The target was a DUF6894 domain-containing protein from an unclassified Sphingopyxis. Its site combined a helical face, neighbouring strand residues and loops rich in acidic side chains.

Target sequence: MGRYFFHTRDGHHEIDEVGVDLPDDAAAGLEAVRYGGSLLADDPHILRHDQLLRVECVDDTGRLLCTLLVTSVDANGNLATLAPGSE

The binder was a nanobody, starting from: DVQLVESGGGVVQPGGSLRLSCVASGYTFSIRRMGWYRQAPGKEREKVAHINSNGNTEYADSAKGRFTISRDESKNTVYLQMNSLRPEDTAAYYCRALTPLYGEFYWGQGTLVTVSS

Predicted starting complex, target first:
Amino acid sequence: MGRYFFHTRDGHHEIDEVGVDLPDDAAAGLEAVRYGGSLLADDPHILRHDQLLRVECVDDTGRLLCTLLVTSVDANGNLATLAPGSE
Amino acid sequence: DVQLVESGGGVVQPGGSLRLSCVASGYTFSIRRMGWYRQAPGKEREKVAHINSNGNTEYADSAKGRFTISRDESKNTVYLQMNSLRPEDTAAYYCRALTPLYGEFYWGQGTLVTVSS
């Protein structure tokens, strides 16, 4: 059982100062993926042009355990903006 | 399990105001995002607004300039102040909470808002 912190970057820095108790590092890694997926489902505009979603999982000693990076590319392989109705 | 209870819905004339409240309980961890969604009859559920734990807000175009979301962490409560209401704002309004532990599983039961002359 450990305490883990999930920081995000989606055009802003969102620092997790509270954290959550999880069984182990593997559970924390899975939670980073689950949380990142939920953020994207809730707001796909996170992947606006020149932006990506970054979720960092850090333990209570400050050690970085994992990073989730998500981006999208258009048919030409360029980063894409996913804004509704305005491209 | 996190429980979300909405209140503040009702019937109001066009141009009127309502303030919705959502109280969260049954959790021991940070709620990273809270928000309001709505569903009008025959339409898909759509986001109205959200507020992150750092205070950042996002609004749907239909809400921008008329609605204000705010959060009181000491009371585990999020508010939606709705001004200048229009008939097209008539819908069931749902509170939603997003956490690192359970993702999108936390929805309230909804509160009805009816805007009619």

Numbering runs sequentially along each chain, not by an antibody scheme. All structures and binding outcomes here were predicted by a model, and none was measured.

The first trial put Arg33Asn/Leu98Asp/Leu101Met into CDR1 and CDR3 of the starting nanobody, which the model could not place reliably on the target. The variant scored below the start, which remained the reference, the best design so far. It had no dependable pose either, so contacts could not explain the drop.

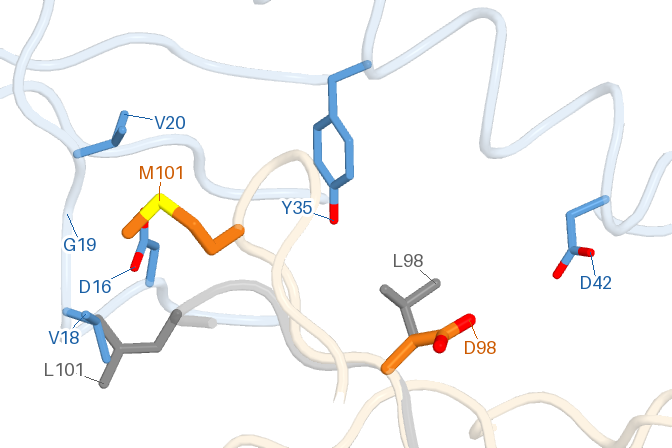
Leu101Met and Leu98Asp near target Val20, Tyr35 and Asp42, with the old binder laid onto the new pose, old side chains gray, new ones orange and target residues blue. Here and below, any dashes link polar atoms that lie close in one sampled model; the text counts only contacts that most of the models share.

Next came Asn52Asp/Pro100Leu, in CDR2 and CDR3, again with no trustworthy prior contacts. This design was expected to be a far stronger binder and became the reference. Leu100 nestled against target Phe6, Val20, Glu31 and Tyr35, while Asp52 lay against target Glu14 despite their like charges. Leucine plausibly anchored the loop on a largely hydrophobic patch, though the two substitutions were not tested separately.

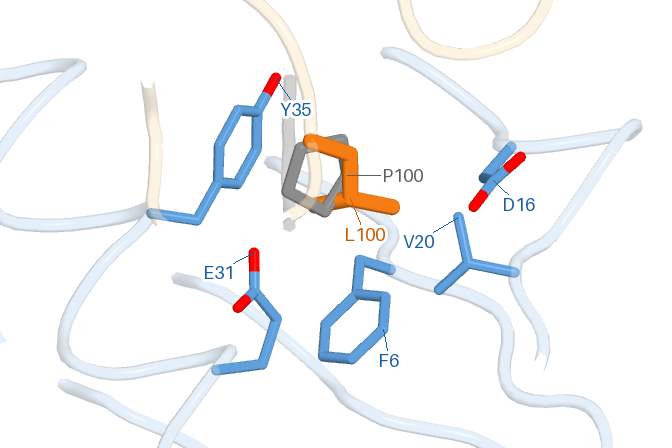
Pro100Leu with target Phe6, Val20, Glu31 and Tyr35.

Trial 3 introduced Glu58Tyr/Tyr102Leu/Phe105Ser. Glu58 in CDR2 had hydrogen-bonded to target His12; in CDR3, Tyr102 had a backbone hydrogen bond to target Glu31, and Phe105 rested on target Ser38 and Asp42. The variant scored about level with the reference and was not kept. Tyr58 and Ser105 made no lasting contact, but Leu102 retained the backbone bond and added one to target Arg34. Gains elsewhere, including a salt bridge from binder Arg33 to target Glu14, may have offset the losses.

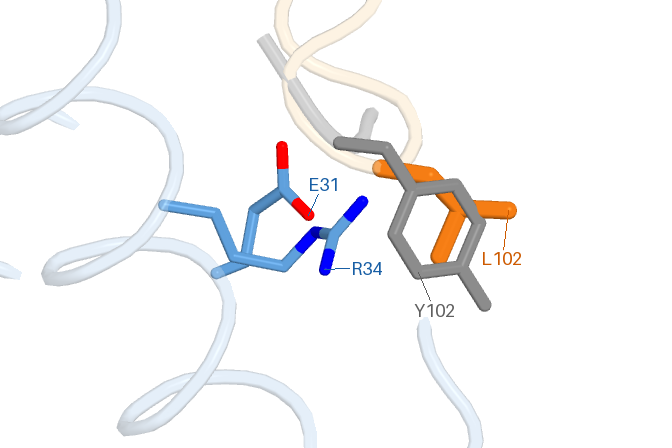
Tyr102Leu with target Glu31 and Arg34.

Asn56Ser/Phe105Tyr changed a CDR2 asparagine lying against target His12 and the ring resting on target Ser38 and Asp42. By the model, binding became far less likely. No reliable pose remained to show which substitution was responsible.

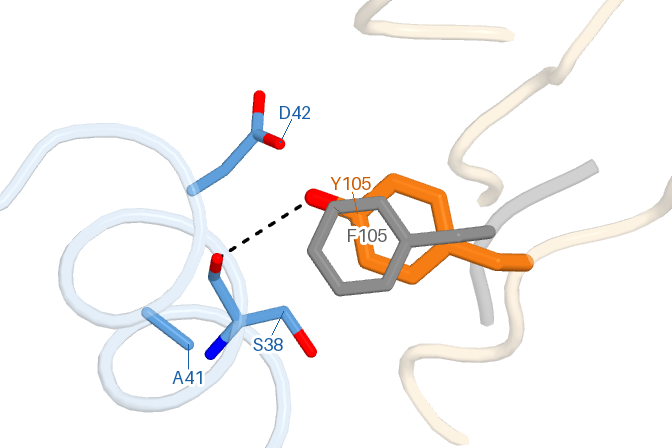
Phe105Tyr with target Ser38, Ala41 and Asp42.

In trial 5, Asn56Leu/Leu100Phe altered the same asparagine and the leucine on the hydrophobic patch. The variant scored far below the reference and could not be placed with confidence. Phenylalanine may have been too bulky for the patch, but losing Asn56 was an equally possible cause.

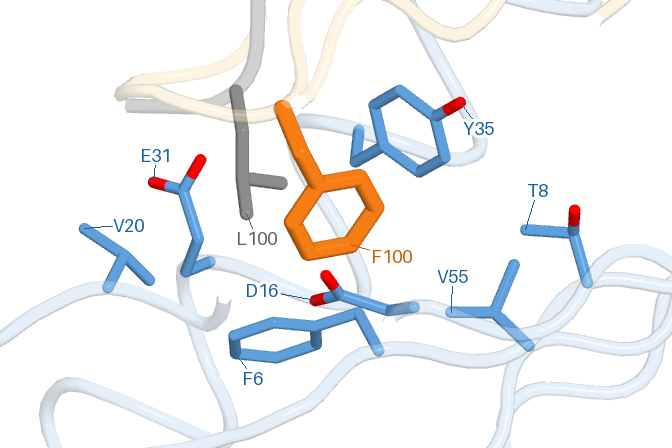
Leu100Phe with target Phe6, Val20, Tyr35 and Val55.

Trial 6 combined Arg32Ile/Asn54Tyr/Thr57Tyr. Arg32 in CDR1 had formed a salt bridge with target Asp16 and leaned on Tyr35. In CDR2, Asn54 had touched target Glu14 and bonded to the Ile15 backbone, while Thr57 only grazed target His12. The result was expected to be a far weaker binder. Its pose was uncertain, but removing a charge pair while crowding the loops with aromatic rings could account for that.

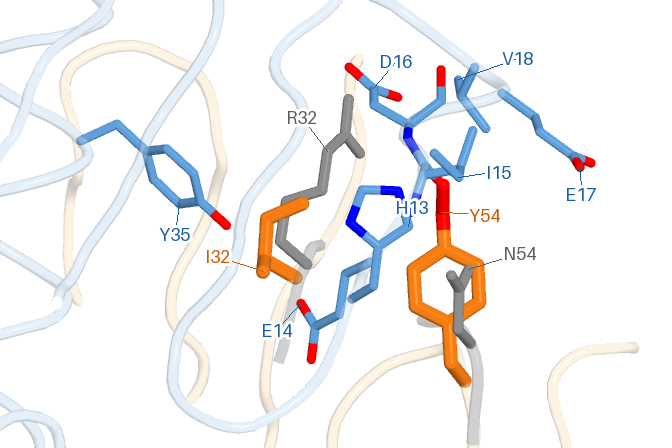
Arg32Ile and Asn54Tyr with target Glu14, Ile15, Asp16 and Tyr35.

Arg96Lys, on its own, exchanged a CDR3 residue that formed a salt bridge with target Asp42. The modelled interface improved, and this became the reference. Lys96 kept the bridge, and binder Gly103 gained a backbone hydrogen bond to target Glu31. The smaller cation perhaps let the loop settle more comfortably against the helix.

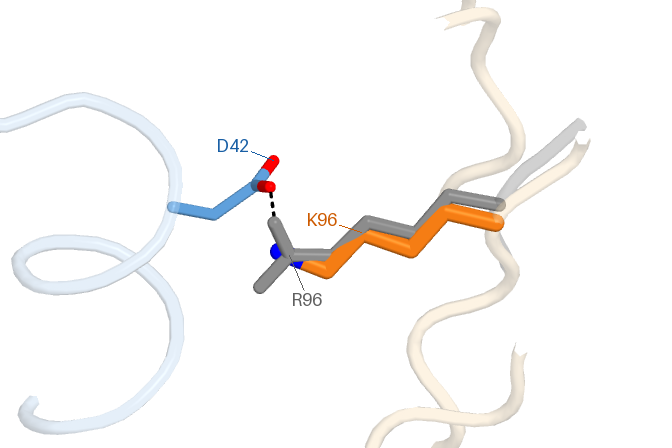
Arg96Lys with target Asp42.

Trial 8, Asn56Ser/Phe105Leu, revisited the contacts with target His12 and with Ser38 and Asp42. It scored far below the new reference. Ser56 still touched His12, but Leu105 had no stable partner, and the hydrogen bonds from binder Asn54 to target Ile15 and from binder Glu58 to His12 disappeared. Every replacement of Asn56 had accompanied a large drop, suggesting that it helped organize CDR2, although it was never changed alone.

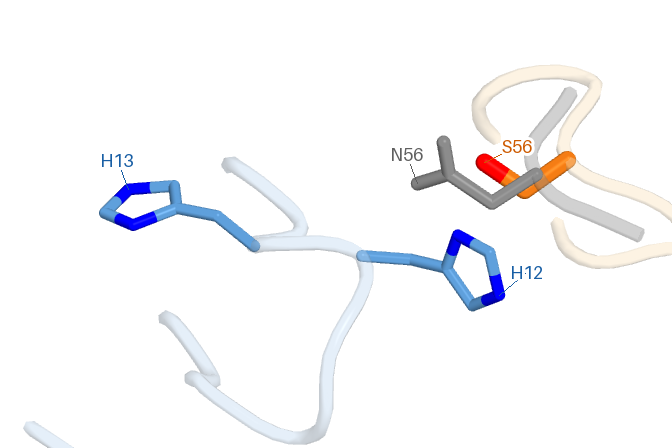
Asn56Ser with target His12 and His13.

Asp52Asn/Ser53Gly/Phe105Ala removed the acid beside target Glu14, the serine hydrogen-bonded to that glutamate, and the ring on the target helix. Predicted binding was essentially unchanged, and the reference stood. Asn52 still lay against Glu14, Gly53 scarcely reached it, and Ala105 made no steady contact. Relief of charge repulsion may have balanced the lost hydrogen bonds. An acid at position 52 thus looked dispensable, pointing to Leu100 as the likelier source of the gain in trial 2.

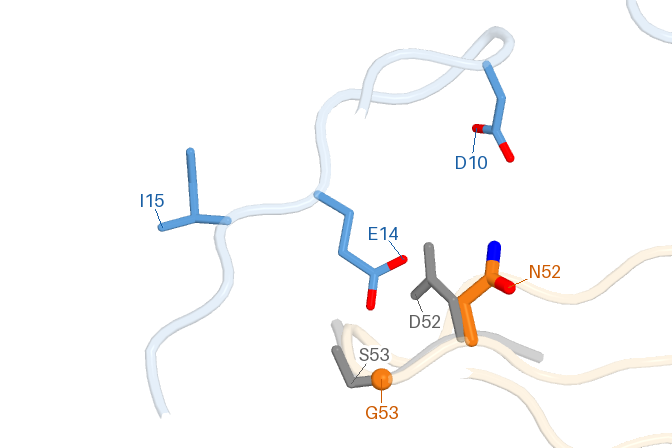
Asp52Asn and Ser53Gly with target Asp10, Glu14 and Ile15.

Trial 10 made Arg32His/Arg33Lys/Ser53Ile. In the reference, Arg32 paired with target Glu14 and Asp16 and bonded to the Phe6 backbone, Arg33 paired with target Asp10 and Asp42, and Ser53 bonded to Glu14. The model judged the variant far less likely to bind and found no convincing pose. Mostly neutral histidine, lysine and nonpolar isoleucine probably could not reproduce that polar network.

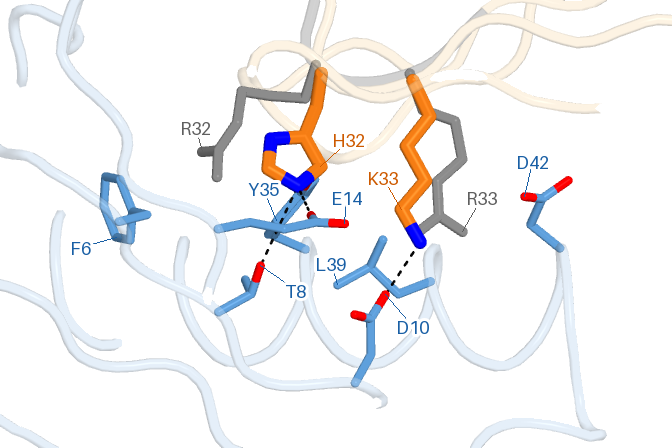
Arg32His and Arg33Lys with target Asp10, Glu14, Tyr35 and Asp42.

Leu100Ile/Phe105Leu changed the CDR3 residues on the hydrophobic patch and on target Ser38 and Asp42. The modelled interface held about steady, and the variant was not adopted. Ile100 covered target Phe6, Val20 and Tyr35 as leucine had, while Leu105 only brushed Asp42. The patch seemed to accept either aliphatic isomer, and the tolerance of Leu105 here cast further suspicion on Asn56Ser in trial 8.

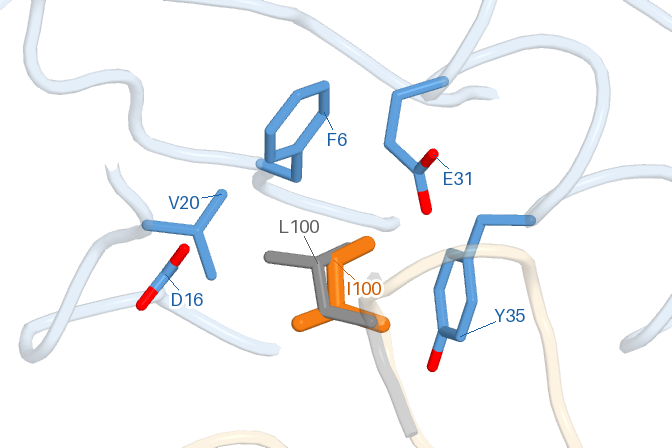
Leu100Ile with target Phe6, Val20 and Tyr35.

Trial 12, Asn54Ser, shortened the residue touching target Glu14 and bonding to the Ile15 backbone. It scored about the same as the reference, which stayed in place. Serine preserved both interactions, so a small polar side chain apparently sufficed.

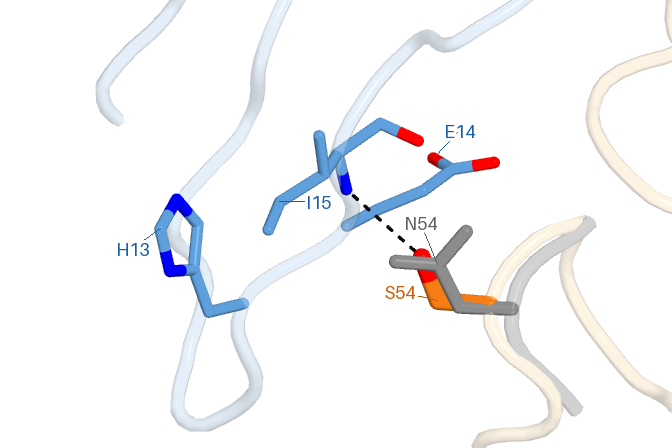
Asn54Ser with target His13, Glu14 and Ile15.

Arg32Gln put a neutral amide in place of the arginine that engaged target Phe6, Glu14, Asp16 and Tyr35. The modelled interface deteriorated sharply. Gln32 retained only the Tyr35 contact, and binder Arg33 traded its bridge to target Asp42 for one to Glu14. As a lone substitution, this was the clearest evidence for Arg32, whose charge and reach presumably suited the acidic loop.

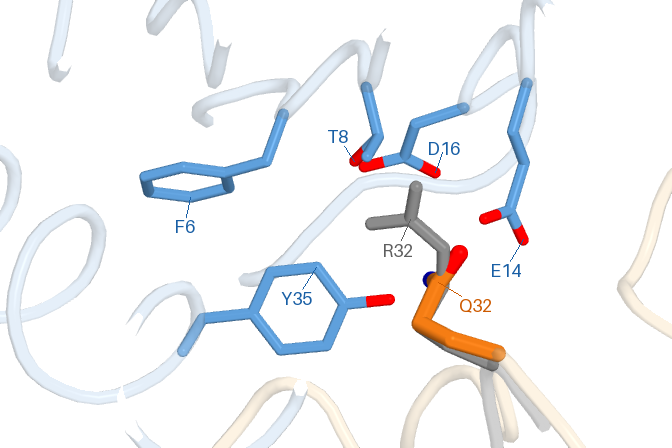
Arg32Gln with target Phe6, Glu14, Asp16 and Tyr35.

Trial 14, Arg32Leu/Leu100Phe/Tyr102Phe, replaced that arginine, the leucine on the patch and the tyrosine whose backbone bonded to target Glu31. The design was expected to be a much weaker binder, and its placement was unresolved. Losing Arg32 could have been enough, so the case against Phe100 remained circumstantial.

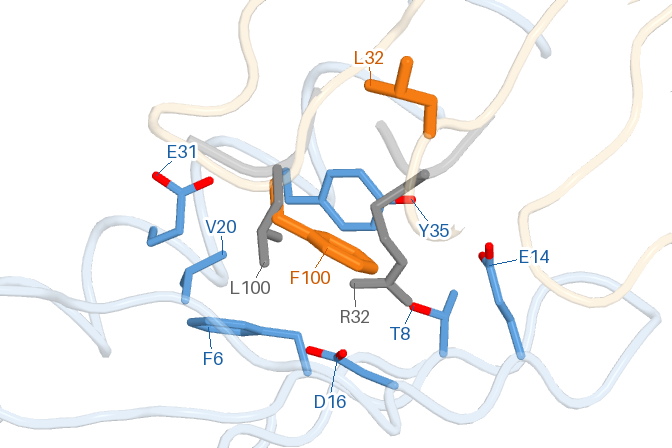
Leu100Phe and Arg32Leu with target Phe6, Asp16, Val20 and Tyr35.

Thr28Ile/Met34Ile/Phe105Ser changed two CDR1 residues with no persistent target contact, plus the ring on target Ser38 and Asp42. It scored above the reference and replaced it. None of the new side chains engaged the target steadily, but other contacts shifted. Binder Phe29 met target Val18, Arg32 moved its hydrogen bond from the backbone of target Phe6 to that of Gly19, and Arg33 left target Asp42 to take over the Glu14 bridge from Arg32. The benefit was probably indirect, through loop shape, and could not be assigned to one substitution.

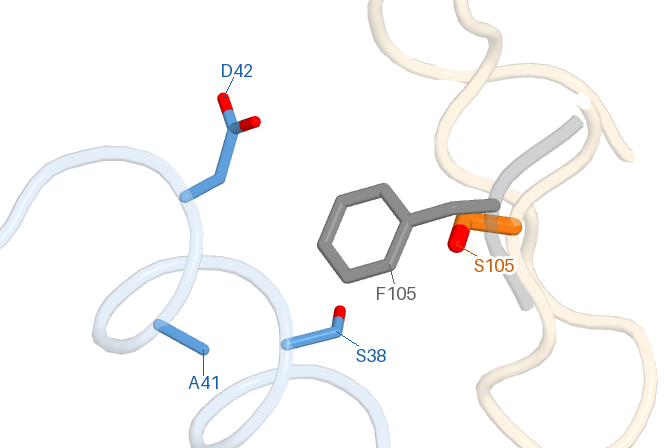
Phe105Ser with target Ser38, Ala41 and Asp42.

Trial 16 applied Asn54Ser to this reference, where the asparagine touched target Glu14 and Ile15 and bonded to the latter's backbone. By the model, binding was about as likely as before, and the substitution was not kept. Ser54 held the Glu14 contact and the hydrogen bond, again suggesting that either small polar residue would serve. Elsewhere, binder Asn56 gained a bond to the target His13 backbone, and binder Arg33 lost its Glu14 bridge.

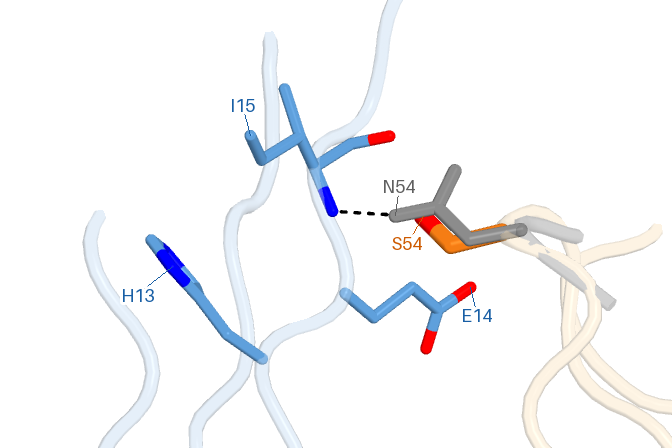
Asn54Ser beside target His13, Glu14 and Ile15.

The best design overall came from trial 15 and carried Thr28Ile/Met34Ile/Asn52Asp/Arg96Lys/Pro100Leu/Phe105Ser. It had a confidently modelled interface and was expected to be a far stronger binder than the start.

Its sequence: DVQLVESGGGVVQPGGSLRLSCVASGYIFSIRRIGWYRQAPGKEREKVAHIDSNGNTEYADSAKGRFTISRDESKNTVYLQMNSLRPEDTAAYYCKALTLLYGESYWGQGTLVTVSS

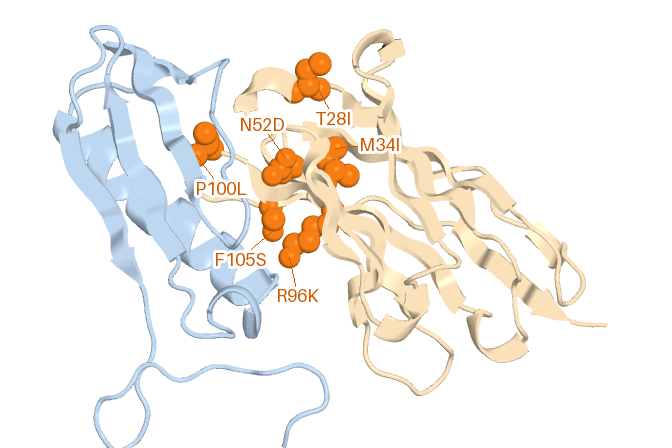
The whole final complex, with the target pale blue, the binder pale orange and side chains that differ from the start as orange spheres.

Taken together, the predictions favored a hydrophobic anchor accompanied by positive charge. The anchor was leucine or isoleucine at binder position 100, against target Phe6, Val20 and Tyr35. The charge came from Arg32 facing target Asp16, Arg33 facing target Asp10 and Glu14, and Lys96 and framework Lys47 facing target Asp42. Along the target loop from His12 to Ile15, the favored CDR2 was polar, with asparagine at 56 and asparagine or serine at 54. Binder positions 102 and 103 held target Glu31 through their backbones, and 105 needed no large side chain. The change most clearly to avoid was removing Arg32; replacing Asn56 or putting phenylalanine at 100 also looked unfavorable, though only on the evidence of combined substitutions.